Side-chain changes in a minibinder against an LPS-assembly lipoprotein

The target is the LPS-assembly lipoprotein of a Rhodospirillaceae bacterium.

Target sequence: MWFCRLTFALLALALFSGCGFQPLYGGRLGGSVLADLSSIELGPLEGVIGVQLQNTLQDNLQLNNRKAKAHTLALTYDTASYPMITARDSQISRYTMILTVHYKLFEVSSGSMVMAGHTSAHASYNVISDNVYATFVAEEEASLRAAKQIGSQIASVLSLHFAREKQLSRVGR

Starting binder sequence: SPDEERARQLRAVLDNLKERLRKLARQTAGDPALAQRFLDKVDESEAEEGRLDDLDDANDFLHRLYKYVREQERANKQARHA

Predicted starting complex, target first:
Amino acid sequence: MWFCRLTFALLALALFSGCGFQPLYGGRLGGSVLADLSSIELGPLEGVIGVQLQNTLQDNLQLNNRKAKAHTLALTYDTASYPMITARDSQISRYTMILTVHYKLFEVSSGSMVMAGHTSAHASYNVISDNVYATFVAEEEASLRAAKQIGSQIASVLSLHFAREKQLSRVGR
Amino acid sequence: SPDEERARQLRAVLDNLKERLRKLARQTAGDPALAQRFLDKVDESEAEEGRLDDLDDANDFLHRLYKYVREQERANKQARHA
Repeated sequence: MWFCRLTFALLALALFSGCGFQPLYGGRLGGSVLADLSSIELGPLEGVIGVQLQNTLQDNLQLNNRKAKAHTLALTYDTASYPMITARDSQISRYTMILTVHYKLFEVSSGSMVMAGHTSAHASYNVISDNVYATFVAEEEASLRAAKQIGSQIASVLSLHFAREKQLSRVGR
Repeated sequence: SPDEERARQLRAVLDNLKERLRKLARQTAGDPALAQRFLDKVDESEAEEGRLDDLDDANDFLHRLYKYVREQERANKQARHA
């Protein structure tokens, strides 16, 4: 059964090479992945959080003035804040804000949804009891921090998706 | 001036809270009574805009409205994910 052991060793080597040290943005796969990422059209987003998500995704995916788009990314988001009460006076002194973003990636040529998911990030801010405007500035800053983190997470998910598709294409399926 | 900038800041806070209430009303359109309560809260808040003339009174009013809006936003998210 020497032949069976050699076959398993070659299979293991092939699996190792397939999952090898190719970074998502490096090598030949990296260049092709970046081309796919830059072909994404962002769906409409509104509000300060929406602008930050668009900016983060534009930067991480290198979305420039491309004329031909192969994919559409649809995003929706919502927020919720959870109060934290200090021991002093049982008043709300701090919020933890949770931003949740739902994403769907569509292939333009077929109209098919090729992936979907959601991700969350959180950031905290203080209540400034004698200055409601400062509380609003703190909330906005927290939401922008969460949006930046979410945009980076989505960019990573999209990069992995295209890298896996390129690996499957290269194998000839 | 500092007083004019402060007045603009307080109006910006009120305008933001009213828009968030309108968003809640849109997101709860499936429950018309609840959606109407949010729109009624917008109208009540507009009727109280005179309170923005006194910084301390404005701050207290807007902090209470902010707390209400945050509570309703959290409840709405929980209901949508329940």

Every structure and binding effect described here comes from computation rather than measurement.

The first mutant, R74K, is predicted to impair binding severely. In the starting design, Arg74 on the binder's third helix lies against the target's Tyr82 and Pro83, whereas the lysine mutant cannot be placed on the target with confidence. Since the charge is conserved, the flat guanidinium group or longer reach of arginine may be what this strand surface needs.

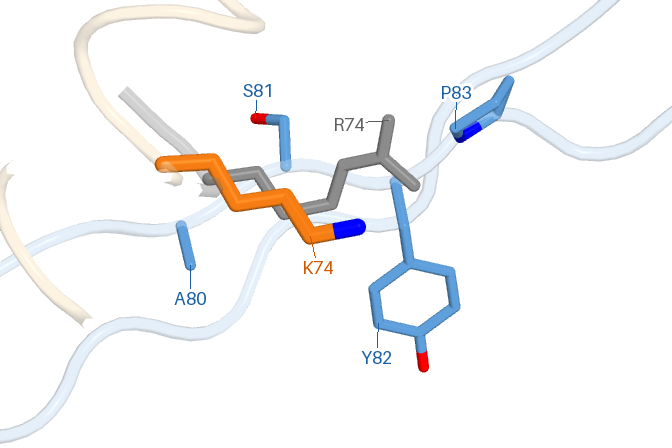
R74K is shown with target Ala80, Ser81, Tyr82 and Pro83, with the old side chain in gray, the new one in orange and target residues in blue. These views use one predicted model apiece and draw its polar contacts as dashes; some don't hold up in repeat predictions, and the text doesn't count them.

V13I, in the first helix, gives a large predicted loss. The binder's Val13 rests on the aromatic rings of target Tyr133 and Phe136, and with isoleucine no reliable complex emerges. The contacts do not explain why one extra methylene group should cost so much.

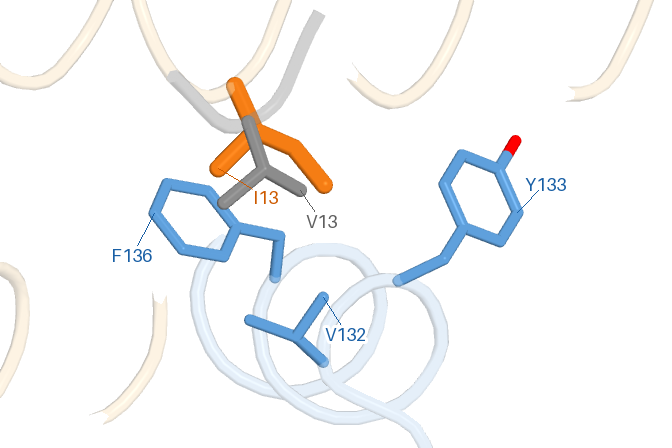
V13I is shown with target Val132, Tyr133 and Phe136.

With Q78A, predicted binding is essentially unchanged. Gln78, near the end of the binder's third helix, only grazes target Tyr82, and alanine makes no lasting contact, so little appears to depend on this side chain. The starting design remains the incumbent.

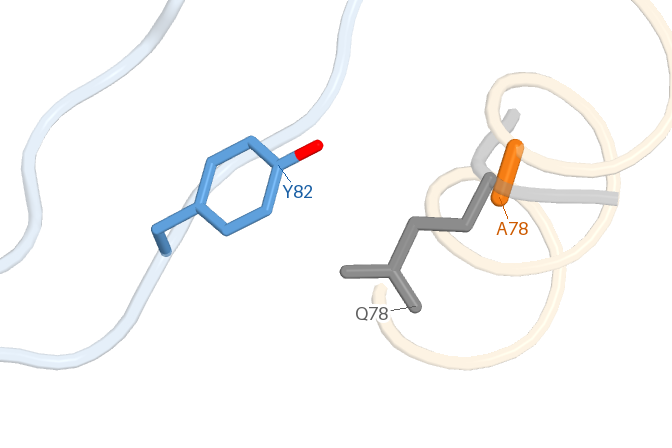
Q78A is shown with target Tyr82.

K77T is predicted to improve binding. In the third helix, the binder's Lys77 forms a salt bridge with target Asp78, touches Ala80 and hydrogen-bonds to Thr100. Threonine instead hydrogen-bonds to Asp78 and the backbone of Thr79, while lying against Asp78 and Ala80. Elsewhere, the binder's Lys23 and Gln27 reach target Tyr77 and its Arg74 meets Ala80, although its Asn59 loses a bond to the backbone of target Ser129. An uncharged residue may let both helices settle better against these strands. This mutant becomes the incumbent.

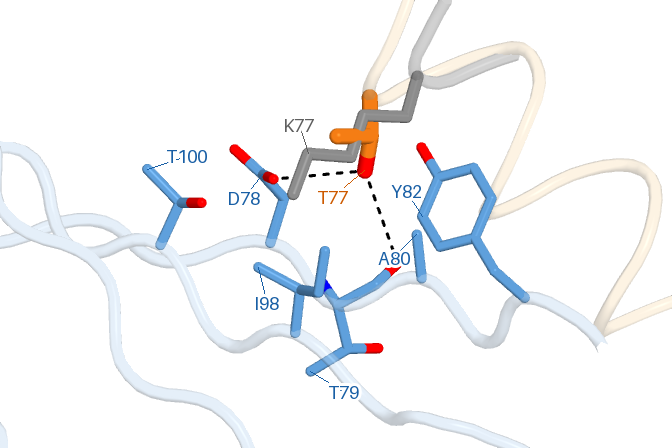
K77T is shown with target Asp78, Thr79, Ala80, Tyr82, Ile98 and Thr100.

Predicted binding is much weaker with R70Y. Arg70, in the binder's third helix, lies against target Tyr95; tyrosine keeps this contact, adds a hydrogen bond to it and touches Ser81. The binder's Asn59 and His63 also gain backbone bonds around target Ser129, but Gln27, Tyr66 and Arg74 lose contacts with target Tyr77, Val132 and Ala80, respectively. The rigid ring may shift the binder, and it also removes a positive charge near target Glu139.

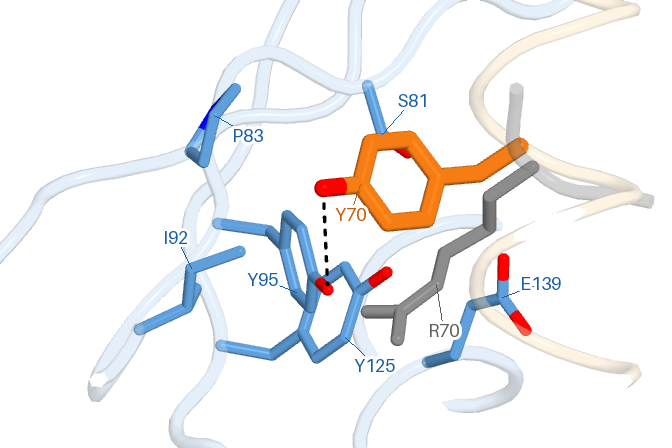
R70Y is shown with target Ser81, Pro83, Ile92, Tyr95, Tyr125 and Glu139.

The mutant E73I is inferior to the incumbent by the score. Glu73, also in the third helix, sits near the like charge of target Glu139, and isoleucine removes that pairing while only brushing Thr79. New contacts form with target Ser129 and Tyr125, but the binder's Lys23 leaves target Tyr77 and its Arg26 loses a salt bridge to target Glu46. These losses along the first helix plausibly outweigh any relief of repulsion.

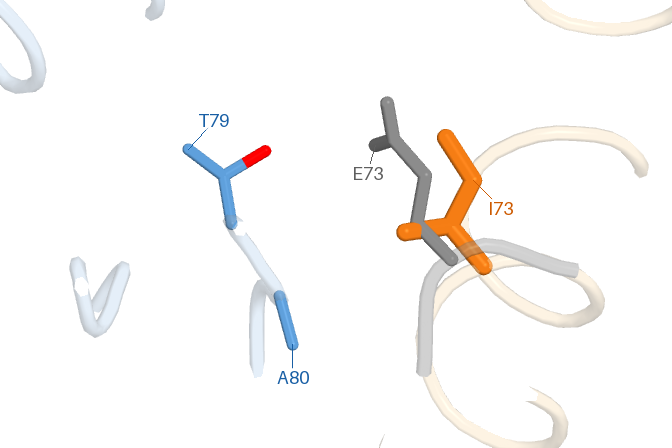
E73I is shown with target Thr79 and Ala80.

V13N is expected to reduce affinity sharply. The valine's contacts with target Tyr133 and Phe136 give way to a complex too uncertain to interpret. A polar amide is probably a poor partner for these rings, although polarity cannot account for the earlier result with isoleucine.

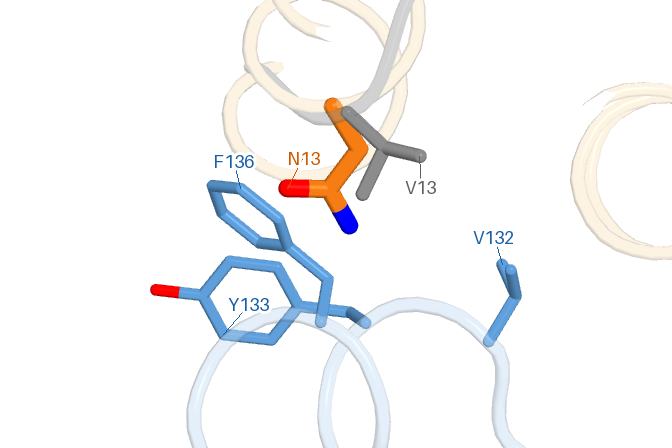
V13N, laid onto the earlier design's pose, is shown with target Val132, Tyr133 and Phe136.

H63V brings a predicted gain. Both histidine and valine at this third-helix position touch target Val132, and a compact nonpolar group may be the better match for that aliphatic side chain. The benefit could also be indirect, because the binder's Lys23 and Arg70 gain salt bridges to target Glu46 and Glu139, respectively, while Arg74 moves off target Ala80. The incumbent now carries H63V+K77T.

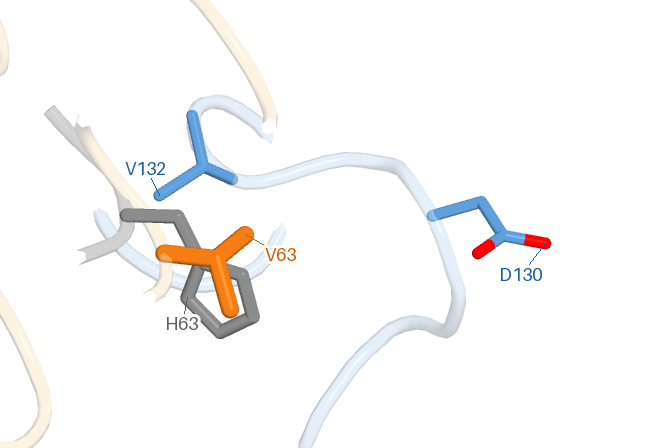
H63V is shown with target Asp130 and Val132.

Q27M scores about level with the incumbent. Gln27, in the binder's first helix, hydrogen-bonds to the backbone of target Tyr77, whereas methionine lies against Asp78. The exchange of a polar bond for packing seems roughly even, and glutamine is retained.

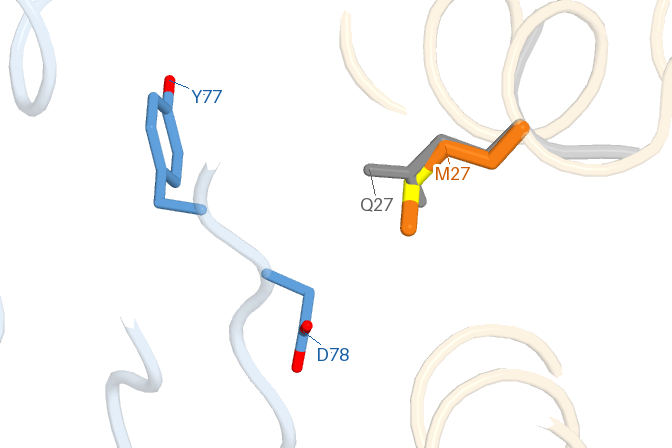
Q27M is shown with target Tyr77 and Asp78.

T77Y is expected to enhance affinity. The binder's Thr77 hydrogen-bonds to target Asp78 and touches Ala80. Tyrosine spreads across Asp78, Thr79, Ala80, Ile98 and Thr100, and hydrogen-bonds to Thr100. The binder's Gln27 now bonds to target Asp78, while Arg74 loses contact with target Ser81. The ring probably succeeds by covering the small and branched side chains of neighbouring strands while still offering a polar group. Like threonine, it suggests that hydrogen bonding with good packing serves better here than the original charge. The change is carried into the incumbent.

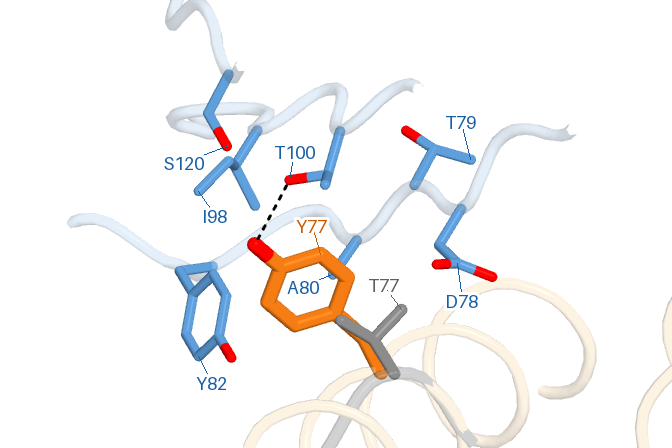
T77Y is shown with target Asp78, Thr79, Ala80, Tyr82, Ile98, Thr100 and Ser120.

R26E makes no appreciable difference to predicted binding. It replaces a salt bridge from the binder's first helix to target Glu46 with two negative charges close together. The tolerance suggests that this pairing with a target loop contributes little, perhaps because water screens it. Arginine stays.

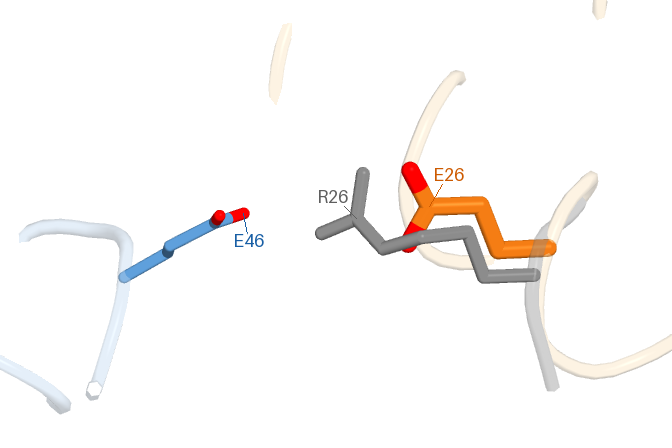
R26E is shown with target Glu46.

For N16Y the prediction is likewise neutral. Asn16, in the binder's first helix, touches target Phe136, and tyrosine keeps that contact while reaching Val48 and hydrogen-bonding to Glu139. Why the added contacts bring no benefit is unclear, and the change is not kept.

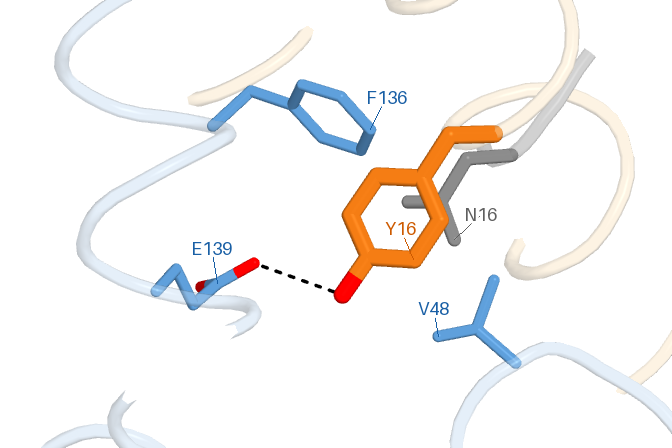
N16Y is shown with target Val48, Phe136 and Glu139.

Q9R is neither superior nor inferior by the score. Glutamine and arginine both lie against target Tyr133 from the early part of the first helix, although in the mutant the binder's Val13 loses contact with target Val132. Either long side chain seems adequate beside the ring, so the incumbent stands.

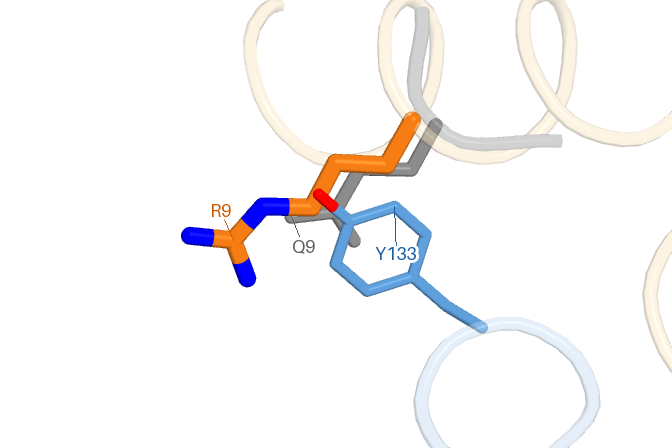
Q9R is shown with target Tyr133.

Y66L leaves the expected affinity about where it was. From the third helix, the binder's Tyr66 touches target Val132, Phe136 and Glu139 and hydrogen-bonds to Glu139, whereas leucine meets only Val132. The nonpolar contact with Val132 may be the part that matters, and a well-connected residue is evidently not always indispensable. Without a gain, tyrosine is retained.

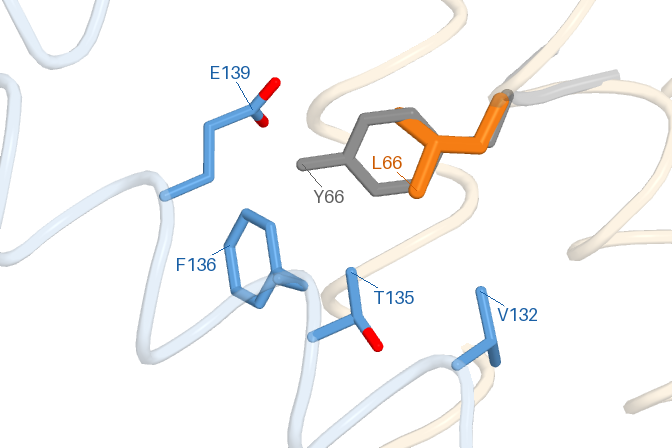
Y66L is shown with target Val132, Thr135, Phe136 and Glu139.

V13W is predicted to impair binding. Tryptophan touches the same target residues as valine, namely Val132, Tyr133 and Phe136, but its surroundings rearrange. The binder's Leu17 replaces Asn16 against target Phe136, and Tyr66 moves from target Val132 to Tyr125 and Thr135. The indole may disturb the local fit, yet it does less harm than the smaller isoleucine or asparagine, so size alone does not explain the preference for valine.

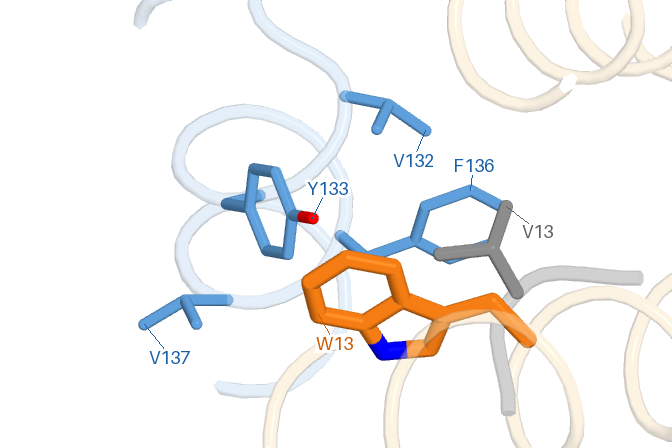
V13W is shown with target Val132, Tyr133, Phe136 and Val137.

A12M yields neither a predicted gain nor a loss. Ala12, in the binder's first helix, hardly reaches target Phe136, while methionine lies against it. Extra packing at this apparently peripheral position seems to add little, and alanine is kept.

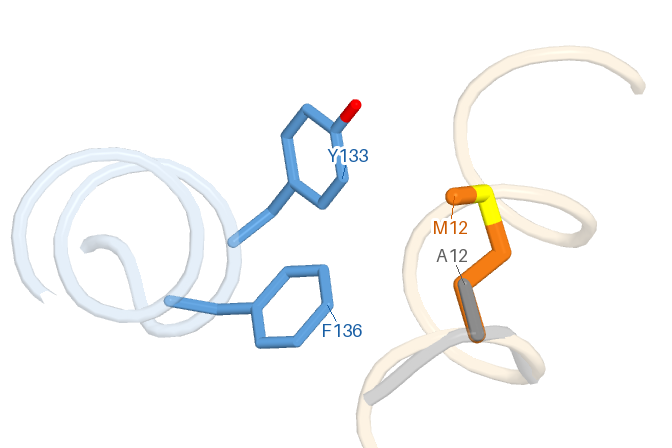
A12M is shown with target Tyr133 and Phe136.

The best design overall is therefore H63V+K77Y, with position 77 having passed through threonine. Its predicted binding is much stronger than that of the starting design, and its interface is modelled with confidence.

Final binder sequence: SPDEERARQLRAVLDNLKERLRKLARQTAGDPALAQRFLDKVDESEAEEGRLDDLDDANDFLVRLYKYVREQERANYQARHA

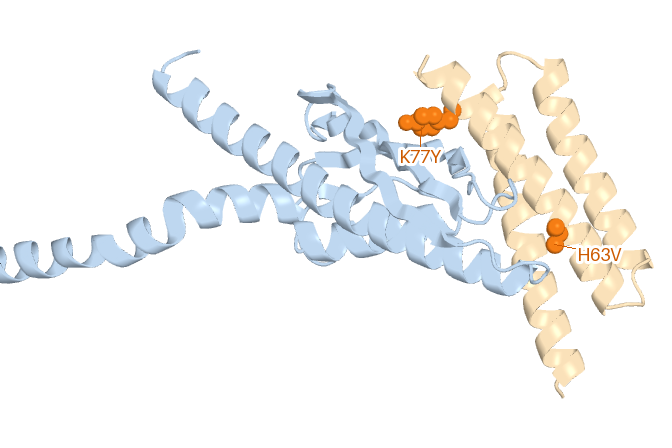
The whole final complex is shown with the target in pale blue, the binder in pale orange and the side chains that differ from the start as orange spheres.

The predictions favor a binder that holds two regions of this target together. On the helical patch of target Val132, Tyr133 and Phe136, they favor compact nonpolar side chains: valine at binder position 13, where isoleucine, asparagine and tryptophan are all to be avoided, and valine rather than histidine at 63. Position 66 accepts tyrosine or leucine against target Val132. On the strands, they favor tyrosine at binder position 77, covering target Asp78 to Ala80, Ile98 and Thr100. Arginine is preferred to tyrosine at binder position 70, beside target Tyr95, and to lysine at 74, beside target Tyr82.

Binder positions 9, 12, 16, 26, 27 and 78 tolerate the changes tried without benefiting from them. The predictions also argue against trading the binder's Glu73 for isoleucine merely to remove a like-charge pair. More generally, they caution against changes that add local contacts while loosening the first helix from target Tyr77 and its surroundings.